# Reading a nanobody interface on Peptidase E

The target is Peptidase E from Shewanella sp., or possibly one domain of it. The site is built largely from loops, flanked by strand and helix residues and the end of the chain, and it mixes hydrophobic side chains with charged ones.

Target sequence: MTVNALLLSSSRVGDTPYLSHAIPFIKPLTTNAQKWIFIPYAGVSMSYDTYLASVVAGLSELRLDISGIHQHPDPRQAIKDADGILIGGGNTFHLLHELYKYDLVHLIREEVMNGKPYIGWSAGSNVSGLSIRTTNDMPIIEPPSFTALNIVPFQLNPHYSNYRAPGHNGETRAQRLLEFTRVDPITPVVGIVEGSALWRQGETLSLLGDNPAYLFCGEQQEIPIPVGSDLSHLLK

The binder is a nanobody (VHH) of 116 residues, with three binding loops called CDR1, CDR2 and CDR3.

Starting design: EVQLVESGGGLVQPGRSLTLSCAASGFTSRIYSGGWYRQAPGKQRELVAAIVGEIIIYADSVKGRFTISRDNAKNSIYLQMNSLRPEDTALYYCAATIRYTGEKYWGQGTQVTVSS

The two are predicted to dock like this:
Amino acid sequence: MTVNALLLSSSRVGDTPYLSHAIPFIKPLTTNAQKWIFIPYAGVSMSYDTYLASVVAGLSELRLDISGIHQHPDPRQAIKDADGILIGGGNTFHLLHELYKYDLVHLIREEVMNGKPYIGWSAGSNVSGLSIRTTNDMPIIEPPSFTALNIVPFQLNPHYSNYRAPGHNGETRAQRLLEFTRVDPITPVVGIVEGSALWRQGETLSLLGDNPAYLFCGEQQEIPIPVGSDLSHLLK
Amino acid sequence: EVQLVESGGGLVQPGRSLTLSCAASGFTSRIYSGGWYRQAPGKQRELVAAIVGEIIIYADSVKGRFTISRDNAKNSIYLQMNSLRPEDTALYYCAATIRYTGEKYWGQGTQVTVSS
């Protein structure tokens, strides 16, 4: 009955080893969850087996039993049987497309809302919100809907950075997110920088990591959310 | 089934007040965020007011005159419109996201006419 979801911005911070920065954040969710199912569907640049191997290596310190959903003949039953769910990064459109293809969107939401621990990074965090409309990814495939897992009632933007390279004429991240909040001024977006995460525990929501997050809503842009903030009001 | 239902529109004289309400029915969860939009004849639909968690937004043209609020017990949002002007004449629409349904919902609209 207690939601336990960790929504990581990224798999790396700078040159850190894969997932290494996230280990302290992940560990509390694994205390009573040994068997984890990894969902690799965001991965389009490598085989799912290669992707799984990277995740197993990156989390090896935790000594978890991690299998890939692609290794199971019945992906829905694999989710039901697992103690926890891992969803990795890659292309958010491909991830959501495959989640709908295997009829997993509603199932994952039900399992997580009933207390199954959820850990997502990058695309895996993007799909935990209302929709994928605020992903950074190119729409390389058309899912049947943009509606996502709804583990949190707002939009996420992982890998948030408003940096603009000198001479670059493209819009900044903040300008892109403002386009969304102008079209939909009643839906907030939380930009999460690399190395940071949101942690939902029941009706509490916390910002983890050493950097602020950034809130967008209506015409209000890039409102800083200080390090260590309690964001529980965004769940209500 | 599941729907947003506006009420409270009507014909009023300039300077008077009106309260619009928007009730979410058929949902098992509460309104997460909501807003009022309006569309006058020949104009584009515009946001009038929004309430998103603790954040409240008003259009410049209504700031100081209109107040948005919500009542979680009644699963409703309200727009208190004071000091009404003929320029406020429009079809007013409620929009809301319901906690954890994943979609934004729209009401059918309620007419507000401000004239002598």
């Amino acid at each position: 009955m207690t939601v336990n979801a960790l929504l990581l911005s990224s798999s790396r911070v700078g040159d850190t080893p894969y997932l290494s920065h996230a280990i302290p954040f992940i560990k509390p969710l694994t205390t009573n969850a040994q068997k984890w199912i990894f969902i690799p569907y965001a991965g389009v640049s490598m085989s799912y087996d290669t992707y799984l191997a990277s995740v197993v290596a990156g989390l090896s310190e935790l000594r978890l039993d991690i299998s890939g959903i692609h290794q199971h003949p019945d992906p829905r039953q694999a989710i039901k049987d697992a103690d926890g769910i891992l969803i990795g990064g890659g292309n958010t459109f491909h991830l959501l497309h495959e989640l709908y293809k295997y009829d997993l969107v509603h199932l994952i939401r039900e399992e997580v809302m009933n207390g199954k621990p959820y850990i997502g990074w990058s695309a895996g965090s993007n799909v935990s919100g209302l929709s994928i409309r605020t992903t950074n990814d190119m729409p390389i495939i058309e899912p049947p809907s943009f509606t996502a897992l709804n583990i949190v009632p707002f939009q996420l933007n992982p890998h948030y950075s408003n940096y603009r390279a000198p001479g670059h004429n493209g819009e900044t991240r903040a300008q892109r997110l403002l386009e969304f909040t102008r079209v939909d001024p009643i839906t907030p977006v939380v930009g999460i920088v690399e190395g940071s995460a949101l942690w939902r525990q029941g009706e509490t929501l916390s910002l983890l990591g050493d950097n602020p997050a950034y809130l967008f809503c209506g015409e209000q842009q890039e409102i800083p959310i200080p390090v260590g903030s309690d964001l529980s009001h965004l769940l209500k | 089934e599941v729907q947003l239902v506006e009420s409270g529109g009507g014909l009023v004289q300039p300077g008077r007040s009106l309260t619009l309400s928007c009730a979410a029915s058929g949902f098992t969860s509460r309104i997460y965020s909501g807003g009022w939009y309006r569309q006058a004849p020949g104009k584009q639909r515009e946001l009038v007011a929004a309430i998103v968690g603790e954040i409240i937004i008003y259009a410049d043209s209504v700031k100081g005159r209109f107040t948005i609020s919500r009542d979680n017990a009644k699963n409703s949002i309200y727009l208190q419109m004071n000091s009404l002007r003929p320029e406020d004449t429009a079809l007013y629409y409620c929009a809301a996201t319901i906690r954890y349904t994943g979609e934004k919902y729209w009401g059918q609209g309620t007419q507000v006419t401000v004239s002598s």

Numbering runs sequentially along each chain, without an antibody scheme. All structures and effects on binding here are computed from a model's assessment of the interface, not measured.

## The loops and their neighbors

What happens with G53V/G102P, which replaces glycines in CDR2 and CDR3? Computed binding goes up sharply, and this variant becomes the best design so far. The binder's Gly53 only grazes target His233, whereas Val53 rests against both His233 and Leu234. Binder Pro102 settles on target Thr147, where glycine merely brushes Leu130, Thr147 and Asn150. Both replacements add nonpolar surface and restrict a flexible backbone, so either could account for the gain.

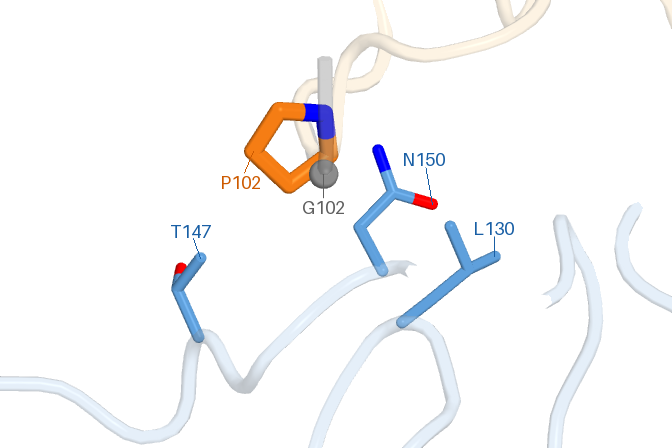
G102P is shown near target Leu130, Thr147 and Asn150, with the old residue gray, the new one orange and the target's residues blue. Dashes in these pictures mark polar contacts in a single prediction; some don't hold up in repeat predictions, and the text doesn't count them.

How does G34L/I57L, putting leucines in CDR1 and CDR2, compare? It underperforms in silico and is set aside. Binder Leu34 finds no lasting partner, although Leu57 extends its reach from target Cys217 to Gly218 and Gln220. Meanwhile, the binder's Ser33 loses its hydrogen bond to the backbone of target Ile186, and its Tyr32 leaves target Leu234. Bulk at position 34 may be disturbing the neighboring CDR1 residues.

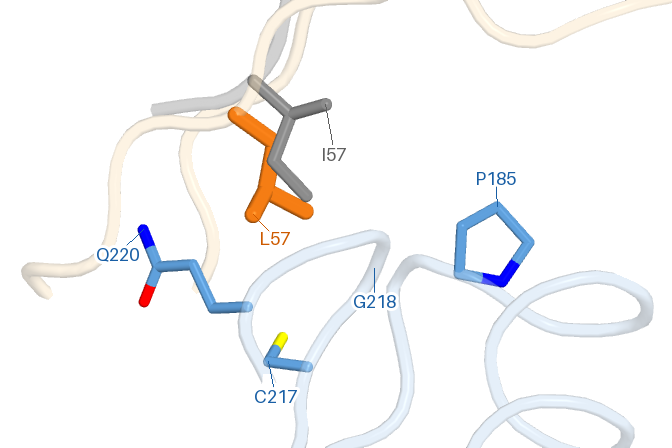
I57L is shown with target Pro185, Cys217, Gly218 and Gln220.

What if R99L/K104L exchanges two positive charges in CDR3 for leucines? Predicted affinity decreases, so the pair is not kept. Binder Arg99 forms a salt bridge with target Glu203 and a hydrogen bond to the Leu235 backbone; Leu99 trades these for contact with target Pro153. Binder Leu104 stays against target Ile186 but cannot reproduce lysine's salt bridge to Asp184. This variant alone cannot tell us which replacement is costly.

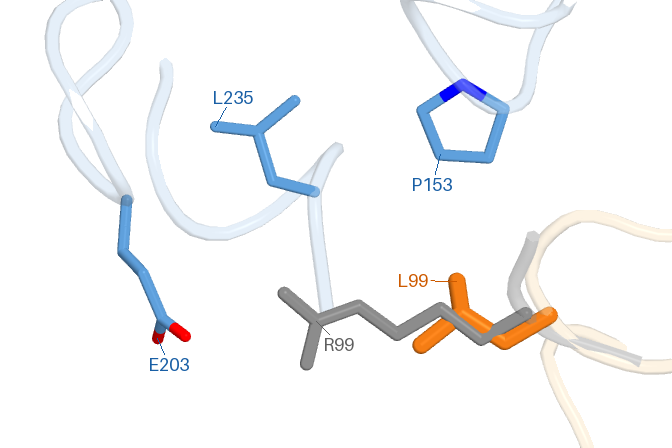
R99L is shown with target Pro153, Glu203 and Leu235.

Does I57S/K104R, with a smaller residue in CDR2 and a different positive group in CDR3, change anything? Computed binding stays about level, and neither replacement is carried forward. Binder Ser57 gives up isoleucine's contact with target Cys217. Binder Arg104 still meets target Asp184 and Ile186 and adds a hydrogen bond to the Val183 backbone. A loss and a gain may cancel, or both may matter little.

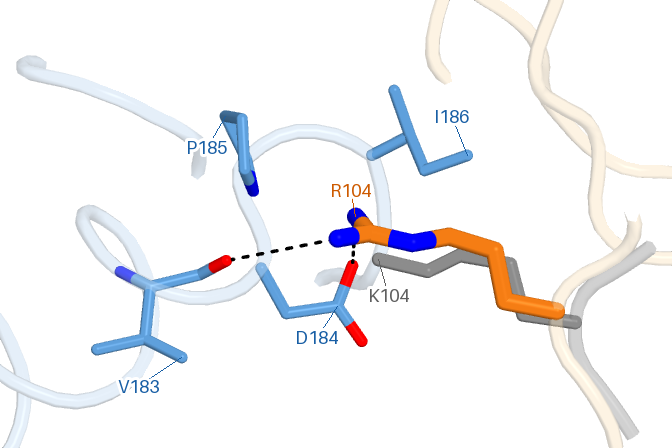
K104R is shown beside target Val183, Asp184, Pro185 and Ile186.

And A50S/A95I, which enlarges alanines in CDR2 and CDR3? Predicted affinity is essentially unchanged, so the alanines stay. Both lie at the fringe of target Ile186. Binder Ser50 remains marginal, while Ile95 reaches that hydrophobic side chain properly. Contacts elsewhere shift in both directions, with no evident net benefit.

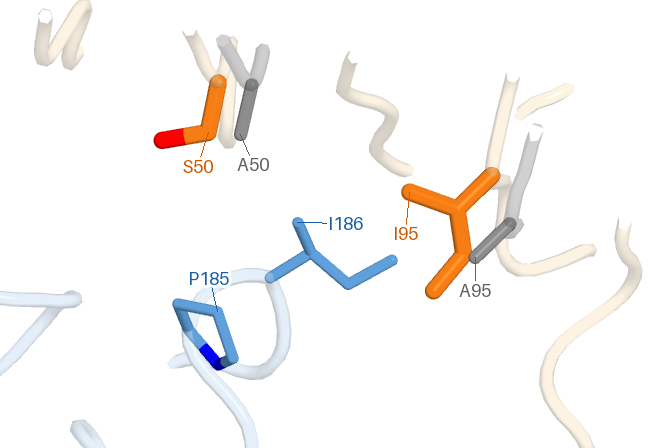
A50S/A95I is shown with target Pro185 and Ile186.

What should we expect from R99L/T101S, both in CDR3? This variant outperforms the best design so far in silico and takes its place. Binder Leu99 again lies against target Pro153, and Ser101, like threonine, only skims target Leu130 and Asn150. The departing arginine sits near the target's positive Arg200, so relief from repulsion, together with the new nonpolar contact, may offset its lost polar bonds. The contrast with R99L/K104L casts suspicion on Leu104, though Ser101 could also be contributing here.

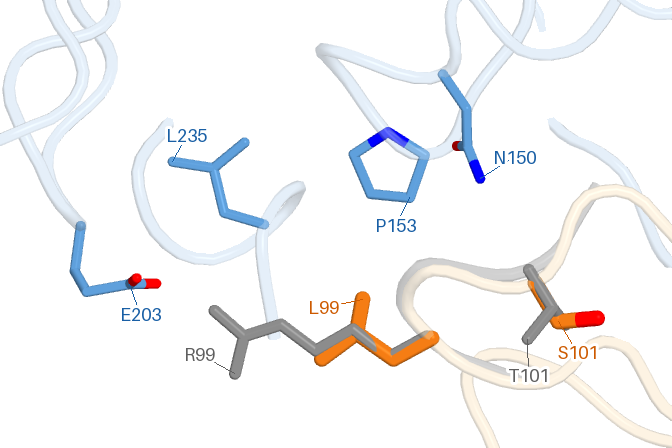
R99L/T101S is shown with target Asn150, Pro153, Glu203 and Leu235.

## Around the target's Pro188

How does CDR2 respond to V52Y/E54Q? Computed binding drops steeply, and the variant is discarded. Binder Val52 nestles among target Ile186, Pro188 and Cys217. Tyrosine keeps those partners and adds hydrogen bonds to the backbone at target Pro185 and Gly218, but binder Val53 loses target Leu234 and binder Ile55 loses target Cys217. Since binder Gln54 meets target His233 just as glutamate does, the likelier cause is a large ring displacing the loop.

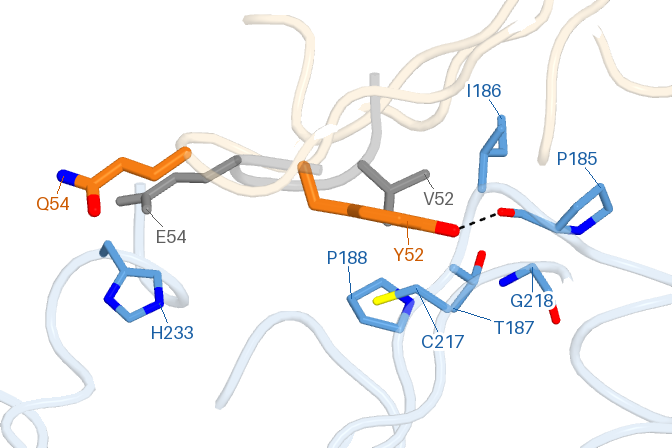
V52Y/E54Q is shown with target Pro185 through Pro188, Cys217, Gly218 and His233.

What does Y32A do on its own in CDR1? It is expected to hurt badly, so tyrosine stays. Binder Tyr32 spans target Pro153, Pro188, Leu234 and Lys236 and forms a hydrogen bond to the Leu234 backbone. With alanine, the nanobody can no longer be placed reliably on the target. The ring appears to be an anchor, joining stretches that lie far apart in the target's sequence.

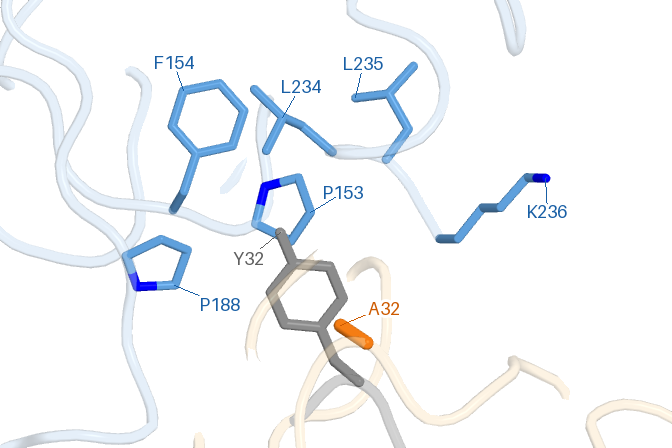
Y32A is shown among target Pro153, Phe154, Pro188, Leu234, Leu235 and Lys236.

## Around the target's Asp184

Where does R30L/K104I, making a charged position hydrophobic in each of CDR1 and CDR3, leave us? It performs about the same in silico, and the best design so far stands. Neither arginine nor leucine at binder position 30 holds a consistent contact here. Binder Ile104 still touches target Asp184, but without a salt bridge. That bridge therefore seems dispensable in this setting, and its loss is an incomplete explanation for R99L/K104L.

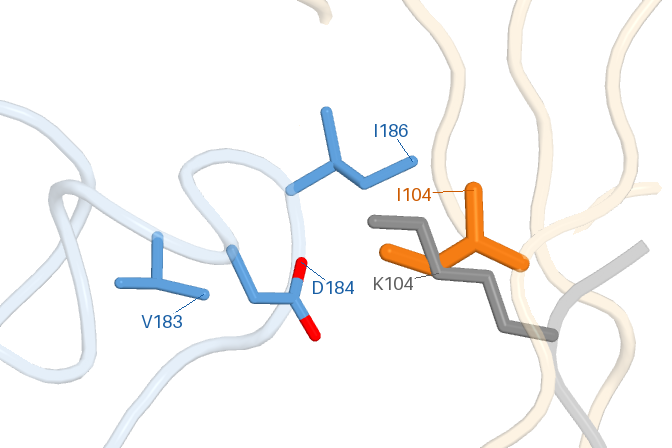
K104I is shown with target Val183, Asp184 and Ile186.

What about T97R, which puts a long, positive side chain in CDR3? Predicted affinity increases, and the replacement is carried forward. Binder Thr97 hardly reaches target Ile186 and Thr187. Arginine lies along target Leu130 and Thr187, forms a hydrogen bond to Thr187 and makes a salt bridge with Asp184. As the only change, it earns the credit, probably because it combines reach with a complementary charge.

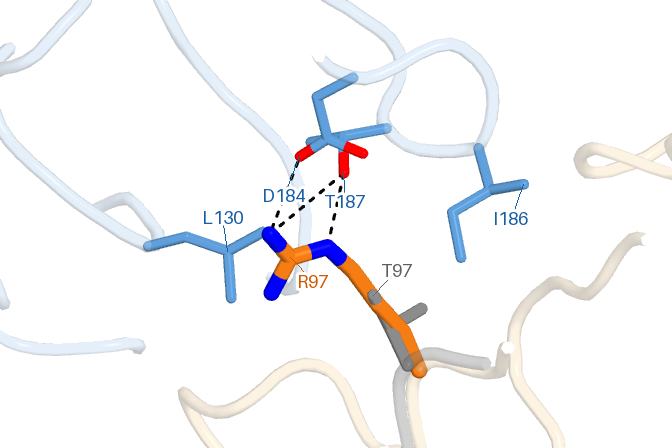
T97R is shown with target Leu130, Asp184, Ile186 and Thr187.

## The target's Ile186 loop and its surroundings

How does V53H/A95M, enlarging residues in CDR2 and CDR3, fare? Computed binding slips slightly, and neither replacement is kept. Binder His53 retains valine's partners, target His233 and Leu234, and adds a hydrogen bond to the Lys236 backbone, while binder Met95 gains a hold on target Ile186. However, binder Arg97 no longer lies against target Thr187, and binder Tyr37 and Glu54 lose contacts too. The extra bulk may cost a little more than it brings.

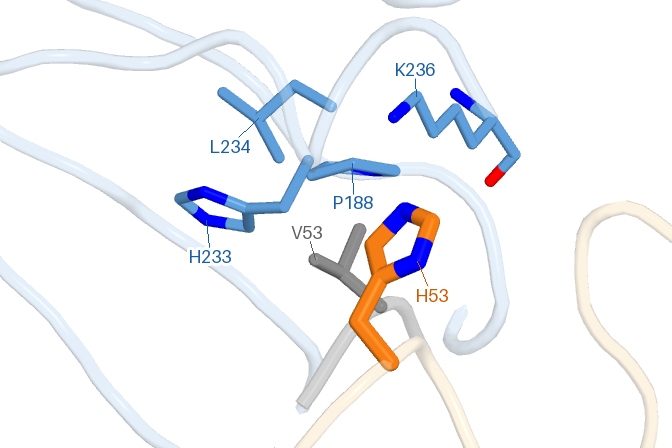
V53H is shown with target Pro188, His233, Leu234 and Lys236.

Does the single extra carbon of V52L matter in CDR2? It is expected to hurt, and valine remains. Binder Leu52 keeps target Ile186, Pro188 and Cys217 and adds Thr187. Yet the binder's Tyr37, Glu54 and Ile57 part from target Pro185, His233 and Cys217, respectively, and new polar bonds elsewhere apparently fail to compensate. Together with the tyrosine variant, this suggests a space that suits valine better than anything larger.

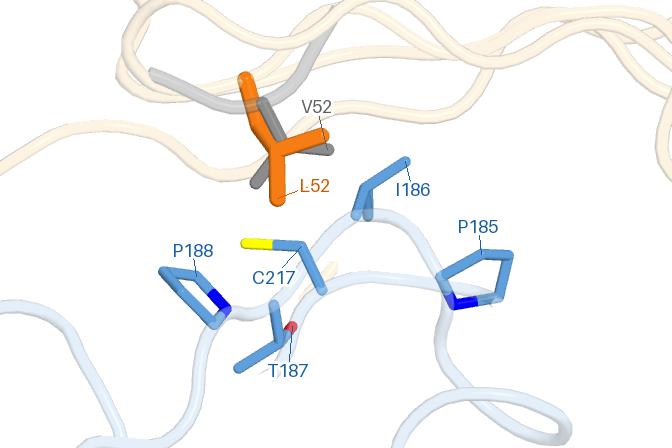
V52L is shown with target Pro185 through Pro188 and Cys217.

What follows from S33W/I55Y, which brings aromatic rings into CDR1 and CDR2? Predicted affinity falls dramatically, and the pair is dropped. In the best design so far, binder Ser33 sits against target Ile186 and bonds to its backbone, while binder Ile55 touches target Cys217. The variant has no trustworthy placement, so its contacts cannot be interpreted. Tryptophan plausibly overfills serine's space, but the tyrosine may share the blame.

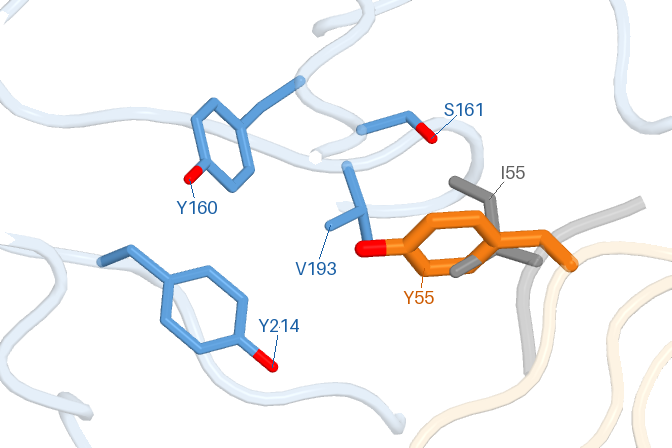
I55Y is shown with the old binder overlaid on the new pose, near target Tyr160, Ser161, Val193 and Tyr214.

What comes of making CDR3 more negative with P102E/K104I? The variant underperforms in silico and is not adopted. Binder Glu102 keeps target Thr147 and gains a salt bridge with Arg133, while binder Ile104 stays against target Asp184 and Ile186 but loses its own bridge. Because K104I is tolerated alongside R30L, losing proline's stiffness is a reasonable suspect. That earlier comparison lacks Arg97, however, so the cause remains uncertain.

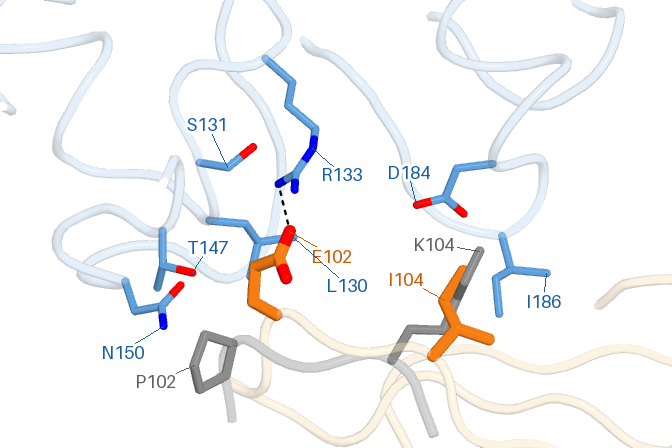
P102E/K104I is shown with target residues including Arg133, Thr147, Asp184 and Ile186.

## The whole interface

The best design overall carries G53V/T97R/R99L/T101S/G102P. It far outperforms the starting design in silico, and its interface is predicted with confidence.

Final design: EVQLVESGGGLVQPGRSLTLSCAASGFTSRIYSGGWYRQAPGKQRELVAAIVVEIIIYADSVKGRFTISRDNAKNSIYLQMNSLRPEDTALYYCAARILYSPEKYWGQGTQVTVSS

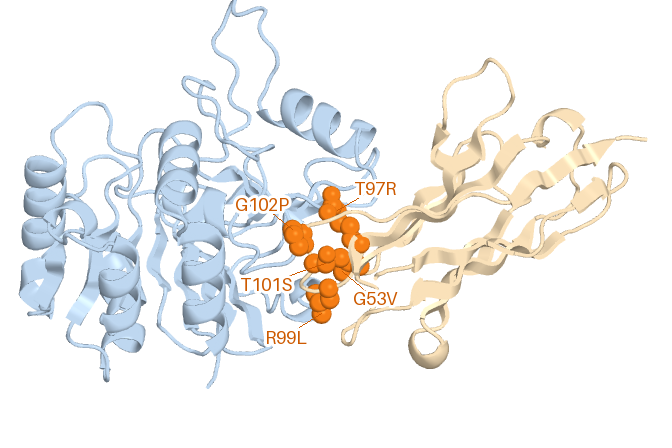
The whole final complex shows the target in pale blue and the binder in pale orange, with side chains that differ from the start as orange spheres.

So what does this target want from a binder? The predictions favor an aromatic anchor, binder Tyr32, amid target Pro153, Pro188 and Leu234. Beside it, they favor a small hydrogen-bonding residue, Ser33, facing the backbone of target Ile186, and a compact hydrophobic Val52 against the same loop. In CDR3, the clearest preference is for a long, positive Arg97 reaching target Asp184 and Thr187.

Nonpolar Val53, Leu99 and Pro102 complete the binder's favored surface, although each arrives with another replacement and has no separate proof of value. Binder Lys104 pairs with target Asp184, but some variants tolerate arginine or isoleucine there.

The predictions argue against trimming Tyr32 or enlarging Val52 and, less directly, against bulk at binder positions 33 and 34 or glutamate at 102. Above all, they discourage adding a local contact at the expense of how the neighboring residues fit.